# Recognizing an acidic surface on a Citrobacter secretion chaperone

A surface rich in carboxylates poses a chemical problem: a binder that covers it must replace the hydrogen bonds those groups made with water, while also fitting the nonpolar side chains between them. The site on this type III secretion system chaperone from Citrobacter was such a surface, with aspartates and glutamates set among aromatic and aliphatic residues.

Target sequence: MDSSTHSTLLLERLFSAYGSPGFTESAENQYILETDNILFYFFDEPEQSELYIQADVAEYTATETTEALIALLKMNHLWDATEGGIIGLSVENNAFTYTYKIQYPLAESDDYDEYLIDLLPEIIRCIQYARSKLSDF

Starting minibinder, 89 residues: SSEPAKKLKELRAKGIGNPEEWREFLILQSKVLRKVQRAIEKFGAKGELREELLEDVEEAMEVIEKFSVNYEDSPSYKKLKKLRKELKQ

Computed backbone of the complex, before any changes:
Amino acid sequence: MDSSTHSTLLLERLFSAYGSPGFTESAENQYILETDNILFYFFDEPEQSELYIQADVAEYTATETTEALIALLKMNHLWDATEGGIIGLSVENNAFTYTYKIQYPLAESDDYDEYLIDLLPEIIRCIQYARSKLSDF
Amino acid sequence: SSEPAKKLKELRAKGIGNPEEWREFLILQSKVLRKVQRAIEKFGAKGELREELLEDVEEAMEVIEKFSVNYEDSPSYKKLKKLRKELKQ
Repeated sequence: MDSSTHSTLLLERLFSAYGSPGFTESAENQYILETDNILFYFFDEPEQSELYIQADVAEYTATETTEALIALLKMNHLWDATEGGIIGLSVENNAFTYTYKIQYPLAESDDYDEYLIDLLPEIIRCIQYARSKLSDF
Repeated sequence: SSEPAKKLKELRAKGIGNPEEWREFLILQSKVLRKVQRAIEKFGAKGELREELLEDVEEAMEVIEKFSVNYEDSPSYKKLKKLRKELKQ
């Protein structure tokens, strides 16, 4: 099964699990899911055998304290507070972002659609934790 | 001990040094969770099977506790904790 077929099946399963009866394709190879007050973008890159999950964490207002920015940097250290994802800053969109890359084929991928069903709630937890750090400072 | 739980134990000893190993960790965590759920559902939690499932659950929980910040809010950790309680009853 090639990477584009895996991505399609995976996205269909995710969208069924999270509230829409199918993909919301917003552009070629770009899909959107809104859940838990988070807007997720899925970018399918079949030529690289990659699927990117990206979400807005919060607006960047340039008024954030040094302590808030340090807290976000600490989350990226050894990936233990991002579960393997990356928190970044999109200057173009004035937003803190969360990005997760899935590389195909997955190791031991017999049930990898179950993996993504379990992964997305963990990503939601990481984004909510990041939001709480921005609020604390 | 099941194959996913054995691999989690190896990751705990080795550490996680790159994003691909984080992905492997999350896959293995999900596999332990699903395997234990299915085994309880199909066979019940009795005798030697119960002890094997409990060991797998506890191993997965210990690895999550080591690597994941704020693990108490993790949905997978919460499910494992519930399964542990069910297996100990």

The binder met the target through helix 2, a later loop and the beginning of helix 4. Each variant was made from, and compared with, the best design so far, called the reference. All structures and outcomes were computed predictions, and none was tested by experiment.

## 1. S30Q

S30Q rendered the binder less potent in predicted binding. In helix 2, S30 had hydrogen-bonded to target D118 and rested against it. The longer glutamine gave no reliably placed complex, so its contacts remained uncertain.

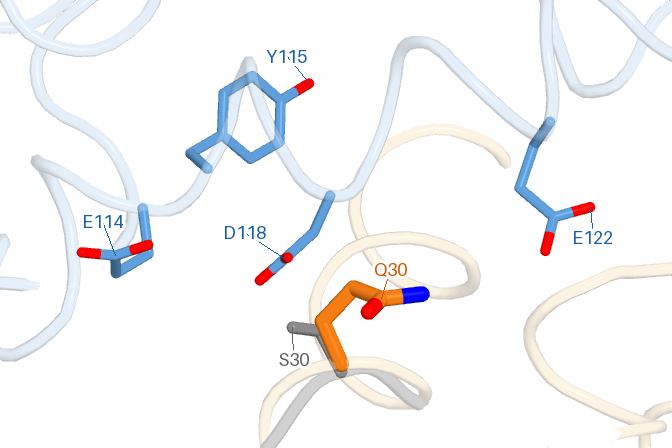
S30Q near target E114, Y115, D118 and E122, with the old side chain gray, the new one orange and target residues blue. These views use one predicted model apiece and draw its polar contacts as dashes; the text counts only contacts that most of the models share.

## 2. S30W

The verdict on S30W was poorer predicted binding. No dependable pose emerged, and the bulky indole may not have fitted where the small hydroxyl had met target D118.

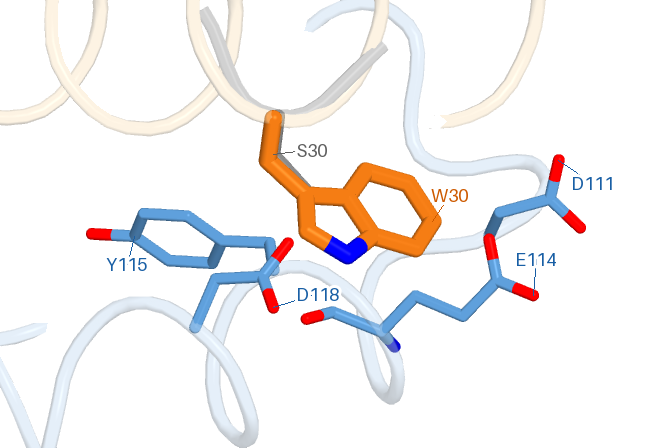
S30W laid onto the earlier pose, with target D111, E114, Y115 and D118.

## 3. S30E

The binder bearing S30E was predicted to engage the target less tightly than the reference. Its placement was uncertain, but exchanging a hydrogen-bond donor for a carboxylate beside target D118 plausibly introduced repulsion.

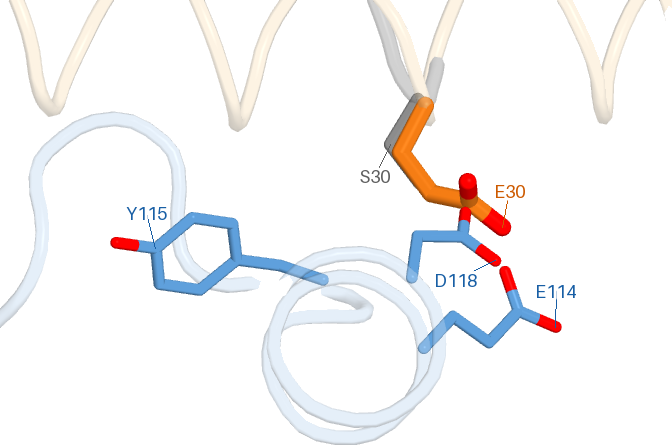
S30E laid onto the earlier pose, with target E114, Y115 and D118.

## 4. L26H

The L26H variant far outperformed the reference in computed binding. In helix 2, leucine had lain against target E83 and Y115. Histidine hydrogen-bonded to both the backbone and side chain of target E83, and fitted against E83, L119 and E122. A ring able to pack and satisfy polar groups probably suited this acidic patch better than a hydrocarbon.

The gain came although binder V69 lost its backbone hydrogen bond with target D80, and binder V69 and N70 lost their packing against target Y129. L26H was carried forward.

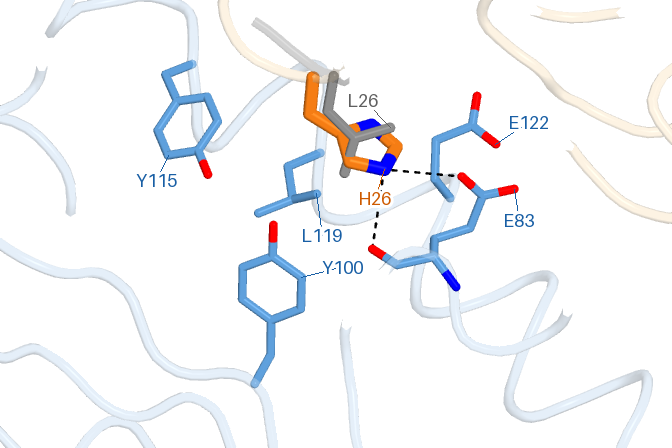
L26H among target E83, Y100, Y115, L119 and E122.

## 5. K79E

Predicted affinity with K79E was severely compromised. K79, in helix 4, had only grazed target D118, yet glutamate left the binder without a trustworthy pose. Reversing a charge near so acidic a surface may have been costly even without close contact.

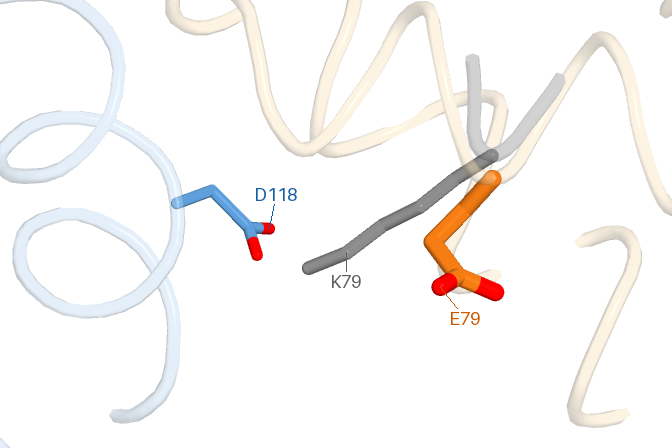
K79E laid onto the earlier pose, with target D118.

## 6. R23Q

R23Q rendered the binder far more potent in modelled binding. In the reference, this helix 2 arginine lay against target Y100 and hydrogen-bonded to the backbone of K101. Glutamine instead contacted target I102 and bonded to the backbone of Q103, suggesting that the shorter, neutral amide matched the strand better. L26H+R23Q became the reference.

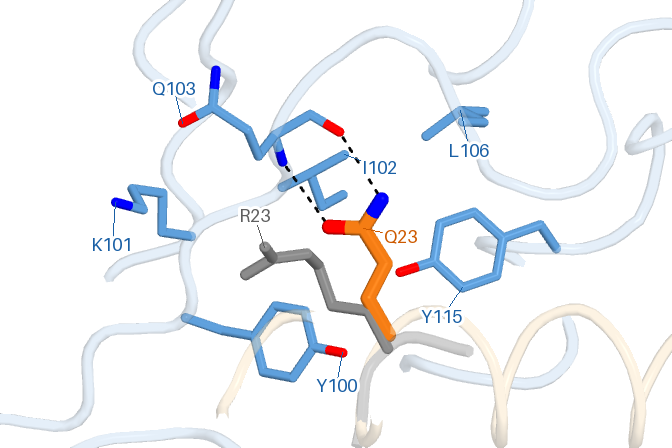
R23Q beside target Y100, K101, I102 and Q103.

## 7. N70S

N70S came down to poorer predicted binding. Both side chains at this loop position merely brushed target R125 and Y129. Binder P75 lost its packing against target E122, but the local contacts did not explain the decline.

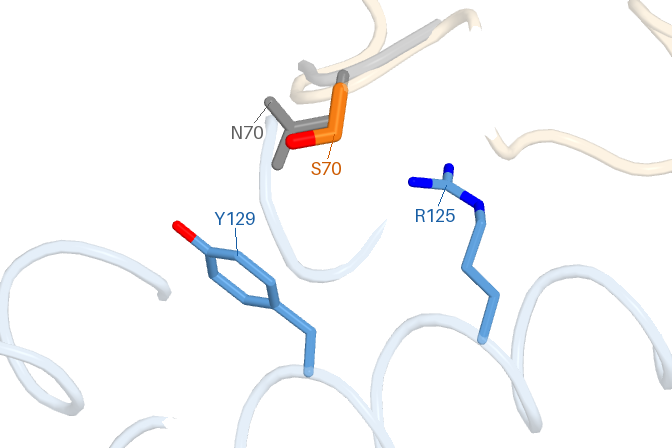
N70S near target R125 and Y129.

## 8. N70L

With N70L, the binder was expected to engage the target about as tightly as the reference. Leucine settled against target A81 and Y129, and contacts formed from binder Q23 to target Y115 and binder D73 to target R125. Losses may have offset these gains: binder W22 gave up its hydrogen bond to target L78, and binder V69 its hold on target A81 and R125. The change was not kept.

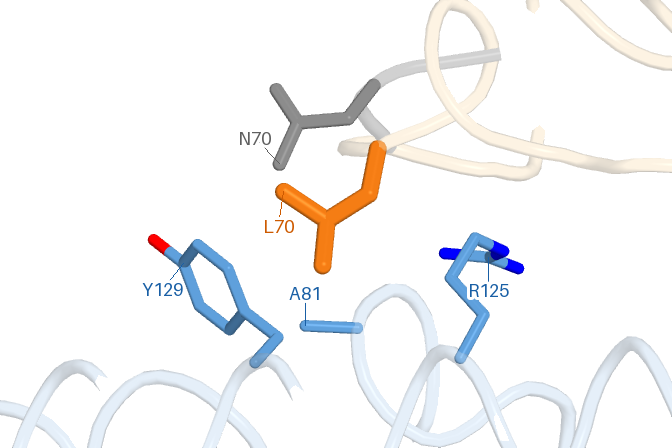
N70L near target A81, R125 and Y129.

## 9. R34K

The R34K variant's computed binding paralleled that of the reference. In helix 2, arginine had leaned on target E114 and formed a salt bridge with D118, whereas lysine paired with target D113. Binder K79 gained a bridge to target D118, while binder R38 lost its own to target E114. The exchange of partners apparently balanced out, and arginine was retained.

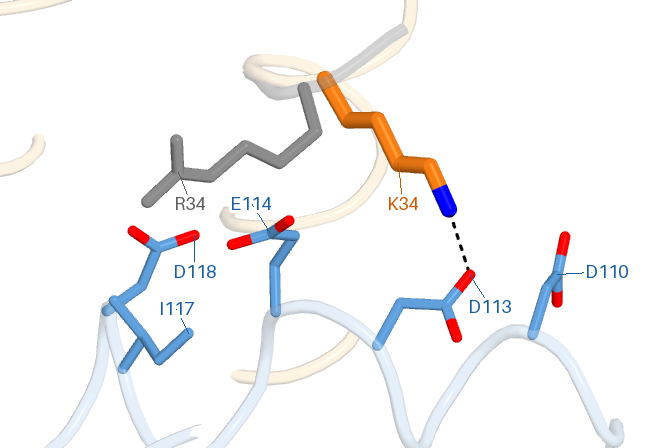
R34K among target D110, D113, E114, I117 and D118.

## 10. S74W

S74W left predicted affinity badly compromised. The loop serine had hydrogen-bonded to target E122, and the variant could not be placed reliably. Loss of the hydroxyl, crowding by the indole or both may have been responsible.

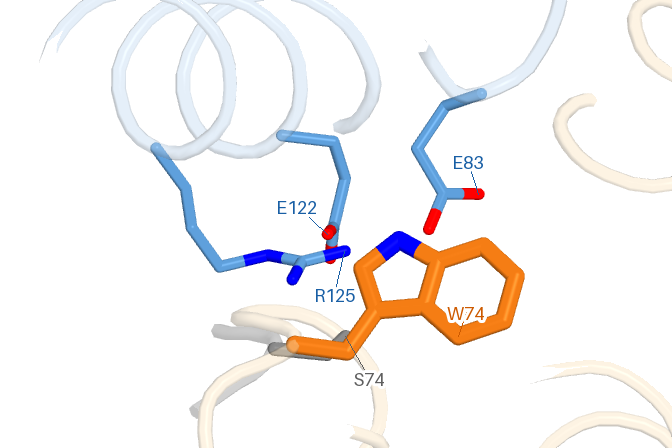
S74W laid onto the earlier pose, with target E83, E122 and R125.

## 11. Q23S

Q23S made the binder less potent in predicted binding. Serine hydrogen-bonded to target Y100 but gave up glutamine's contacts with I102 and the Q103 backbone, probably for lack of reach. A new salt bridge from binder R34 to target E114 did not make up the difference.

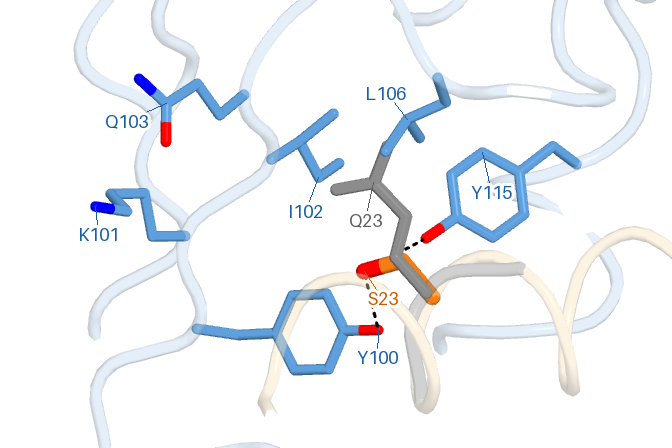
Q23S beside target Y100, K101, I102 and Q103.

## 12. W22T

The result of W22T was much poorer predicted binding. In helix 2, tryptophan had spread across target W79, D80, E83 and G84 and hydrogen-bonded to the backbone of L78. Threonine kept only the contact with target G84, suggesting that the broad indole had served as an anchor.

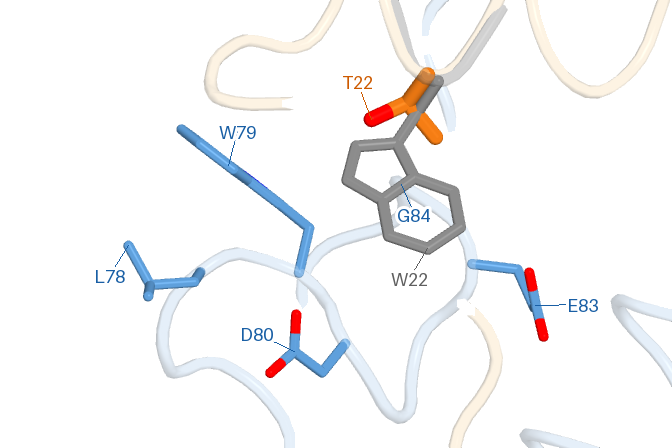
W22T against target L78, W79, D80, E83 and G84.

## 13. Q29K

The binder bearing Q29K was modelled as engaging the target about as tightly as the reference. In helix 2, lysine turned a glancing contact with target E122 into a salt bridge. However, binder W22 lost its bond to target L78 and its packing against D80, and binder Q23 lost contact with target I102. These effects may have cancelled, and the reference stood.

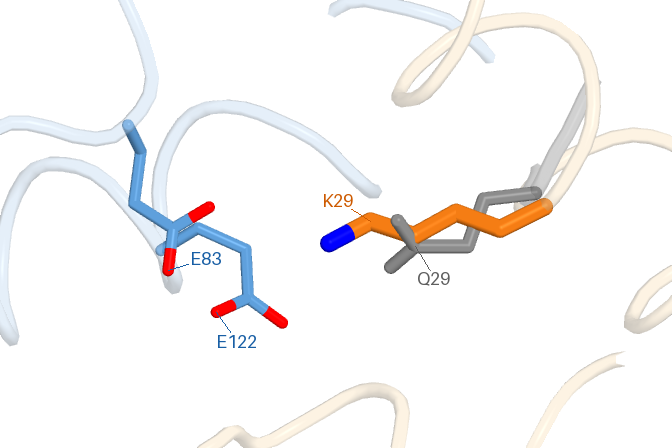
Q29K near target E83 and E122.

## 14. Q23F

The Q23F variant underperformed the reference in predicted binding. Phenylalanine nestled among target Y100, I102, Y112 and L119. Binder E20 also gained a salt bridge to target K101, and binder S30 and K31 met target Y115. The ring could not reproduce glutamine's hydrogen bond to the target Q103 backbone, which perhaps mattered more than the added contacts.

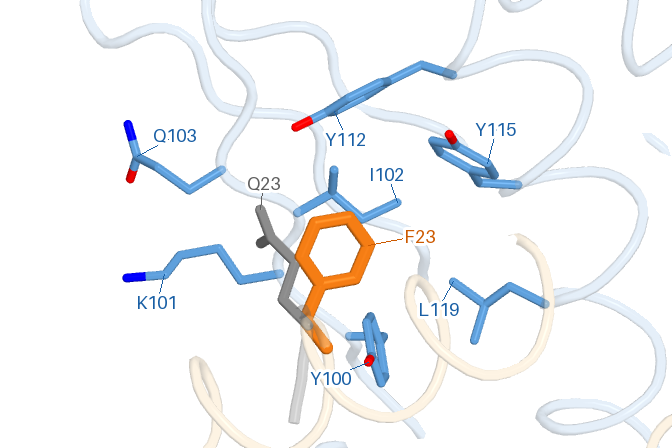
Q23F among target Y100, I102, Q103, Y112 and L119.

## 15. S30A

Computed affinity with S30A was greatly compromised, and no reliable pose was obtained. Alanine removed the hydroxyl without adding bulk, so the hydrogen bond to target D118 appeared to matter in its own right.

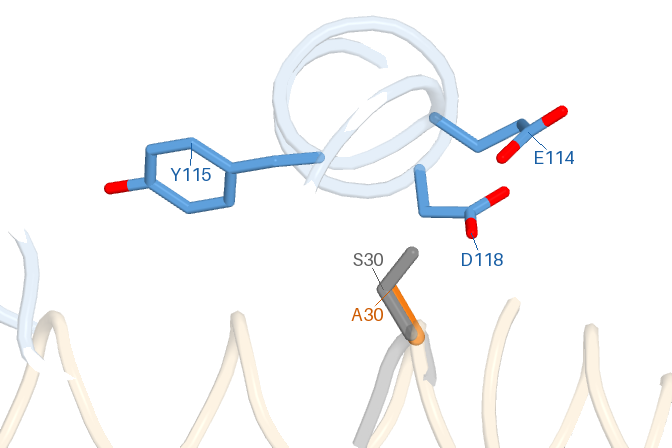
S30A laid onto the earlier pose, with target E114, Y115 and D118.

## 16. S30Q

S30Q, now made in the L26H+R23Q reference, rendered the binder far less potent in predicted binding. Glutamine lay against target Y112 and D118 without serine's hydrogen bond. Some packing appeared elsewhere, but binder H26 lost its bond to the target E83 backbone, and binder Q23 and R34 lost their packing against target I102 and E114, respectively. The longer side chain may have displaced helix 2.

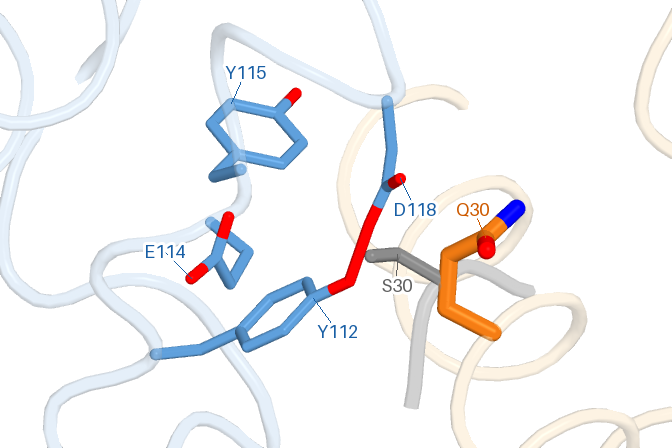
S30Q near target Y112, E114, Y115 and D118.

## 17. K79R

The bottom line on K79R was much poorer predicted binding. Where lysine had skimmed target D118, arginine formed a salt bridge with target E122 but approached the like charge of R125. Packing was also lost between binder W22 and target D80, and between binder P75 and target E122. Positive charge alone was evidently insufficient, and its placement probably mattered too.

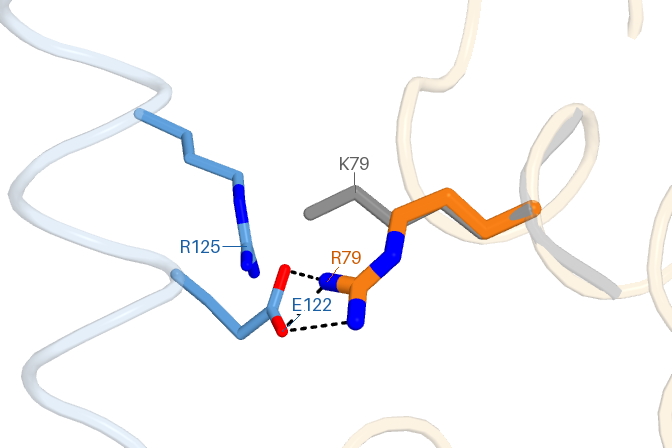
K79R with the old binder laid onto the new pose, beside target E122 and R125.

## 18. W22N

The binder bearing W22N was predicted to engage the target far less tightly than the reference. Like threonine, asparagine retained only the contact with target G84. Although it could donate a hydrogen bond, it was presumably too small to reach the target L78 backbone or cover that loop.

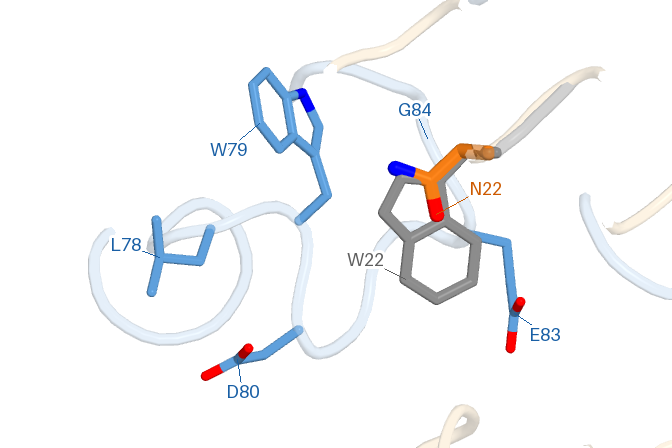
W22N against target L78, W79, D80, E83 and G84.

## 19. P75S

The P75S variant roughly matched the reference in modelled binding. At the start of helix 4, proline had rested on target P121 and E122. Serine kept the P121 contact and bonded to E122 through its backbone, while binder K31 met target Y112. Hydrogen bonds were lost from binder S76 to target E122 and binder W22 to target L78, apparently an even trade. Proline was retained.

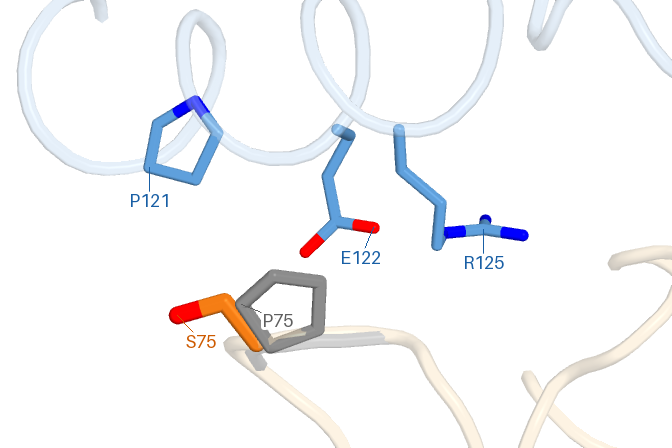
P75S near target P121, E122 and R125.

## The final design and what the site favored

The best design was L26H+R23Q, which had a confidently modelled interface and far better predicted binding than the start.

Final sequence: SSEPAKKLKELRAKGIGNPEEWQEFHILQSKVLRKVQRAIEKFGAKGELREELLEDVEEAMEVIEKFSVNYEDSPSYKKLKKLRKELKQ

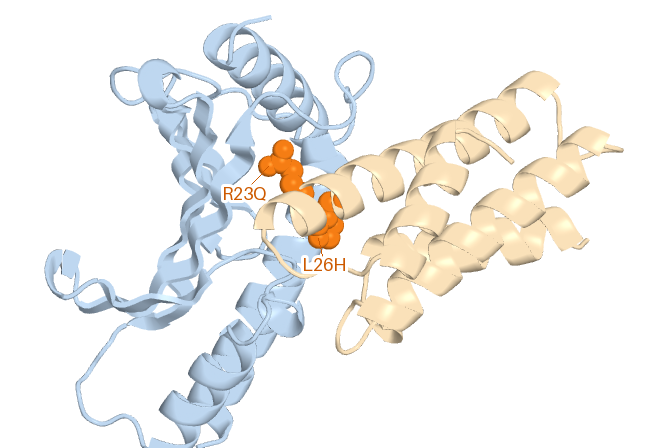
The final complex, with the target pale blue, the binder pale orange and the changed side chains, Q23 and H26, as orange spheres.

The predictions favored well-placed hydrogen bonds along binder helix 2. Position 22 called for a broad tryptophan over the target loop from L78 to G84, and position 23 for a glutamine reaching the target Q103 backbone. Histidine at 26 suited target E83, and the small hydroxyl of serine at 30 suited target D118. Around this core, binder S74 and S76 bonded to target E122, and binder R34 and R38 paired with target D118 and E114.

The predictions disfavored shrinking binder W22, replacing S30, putting tryptophan at 74, and exchanging K79 for either glutamate or arginine. The binder tolerated Q29K, R34K, N70L and P75S without gain, though not N70S. Extra packing or a new salt bridge was no guarantee of better predicted binding, particularly when it came at the cost of a hydrogen bond from helix 2.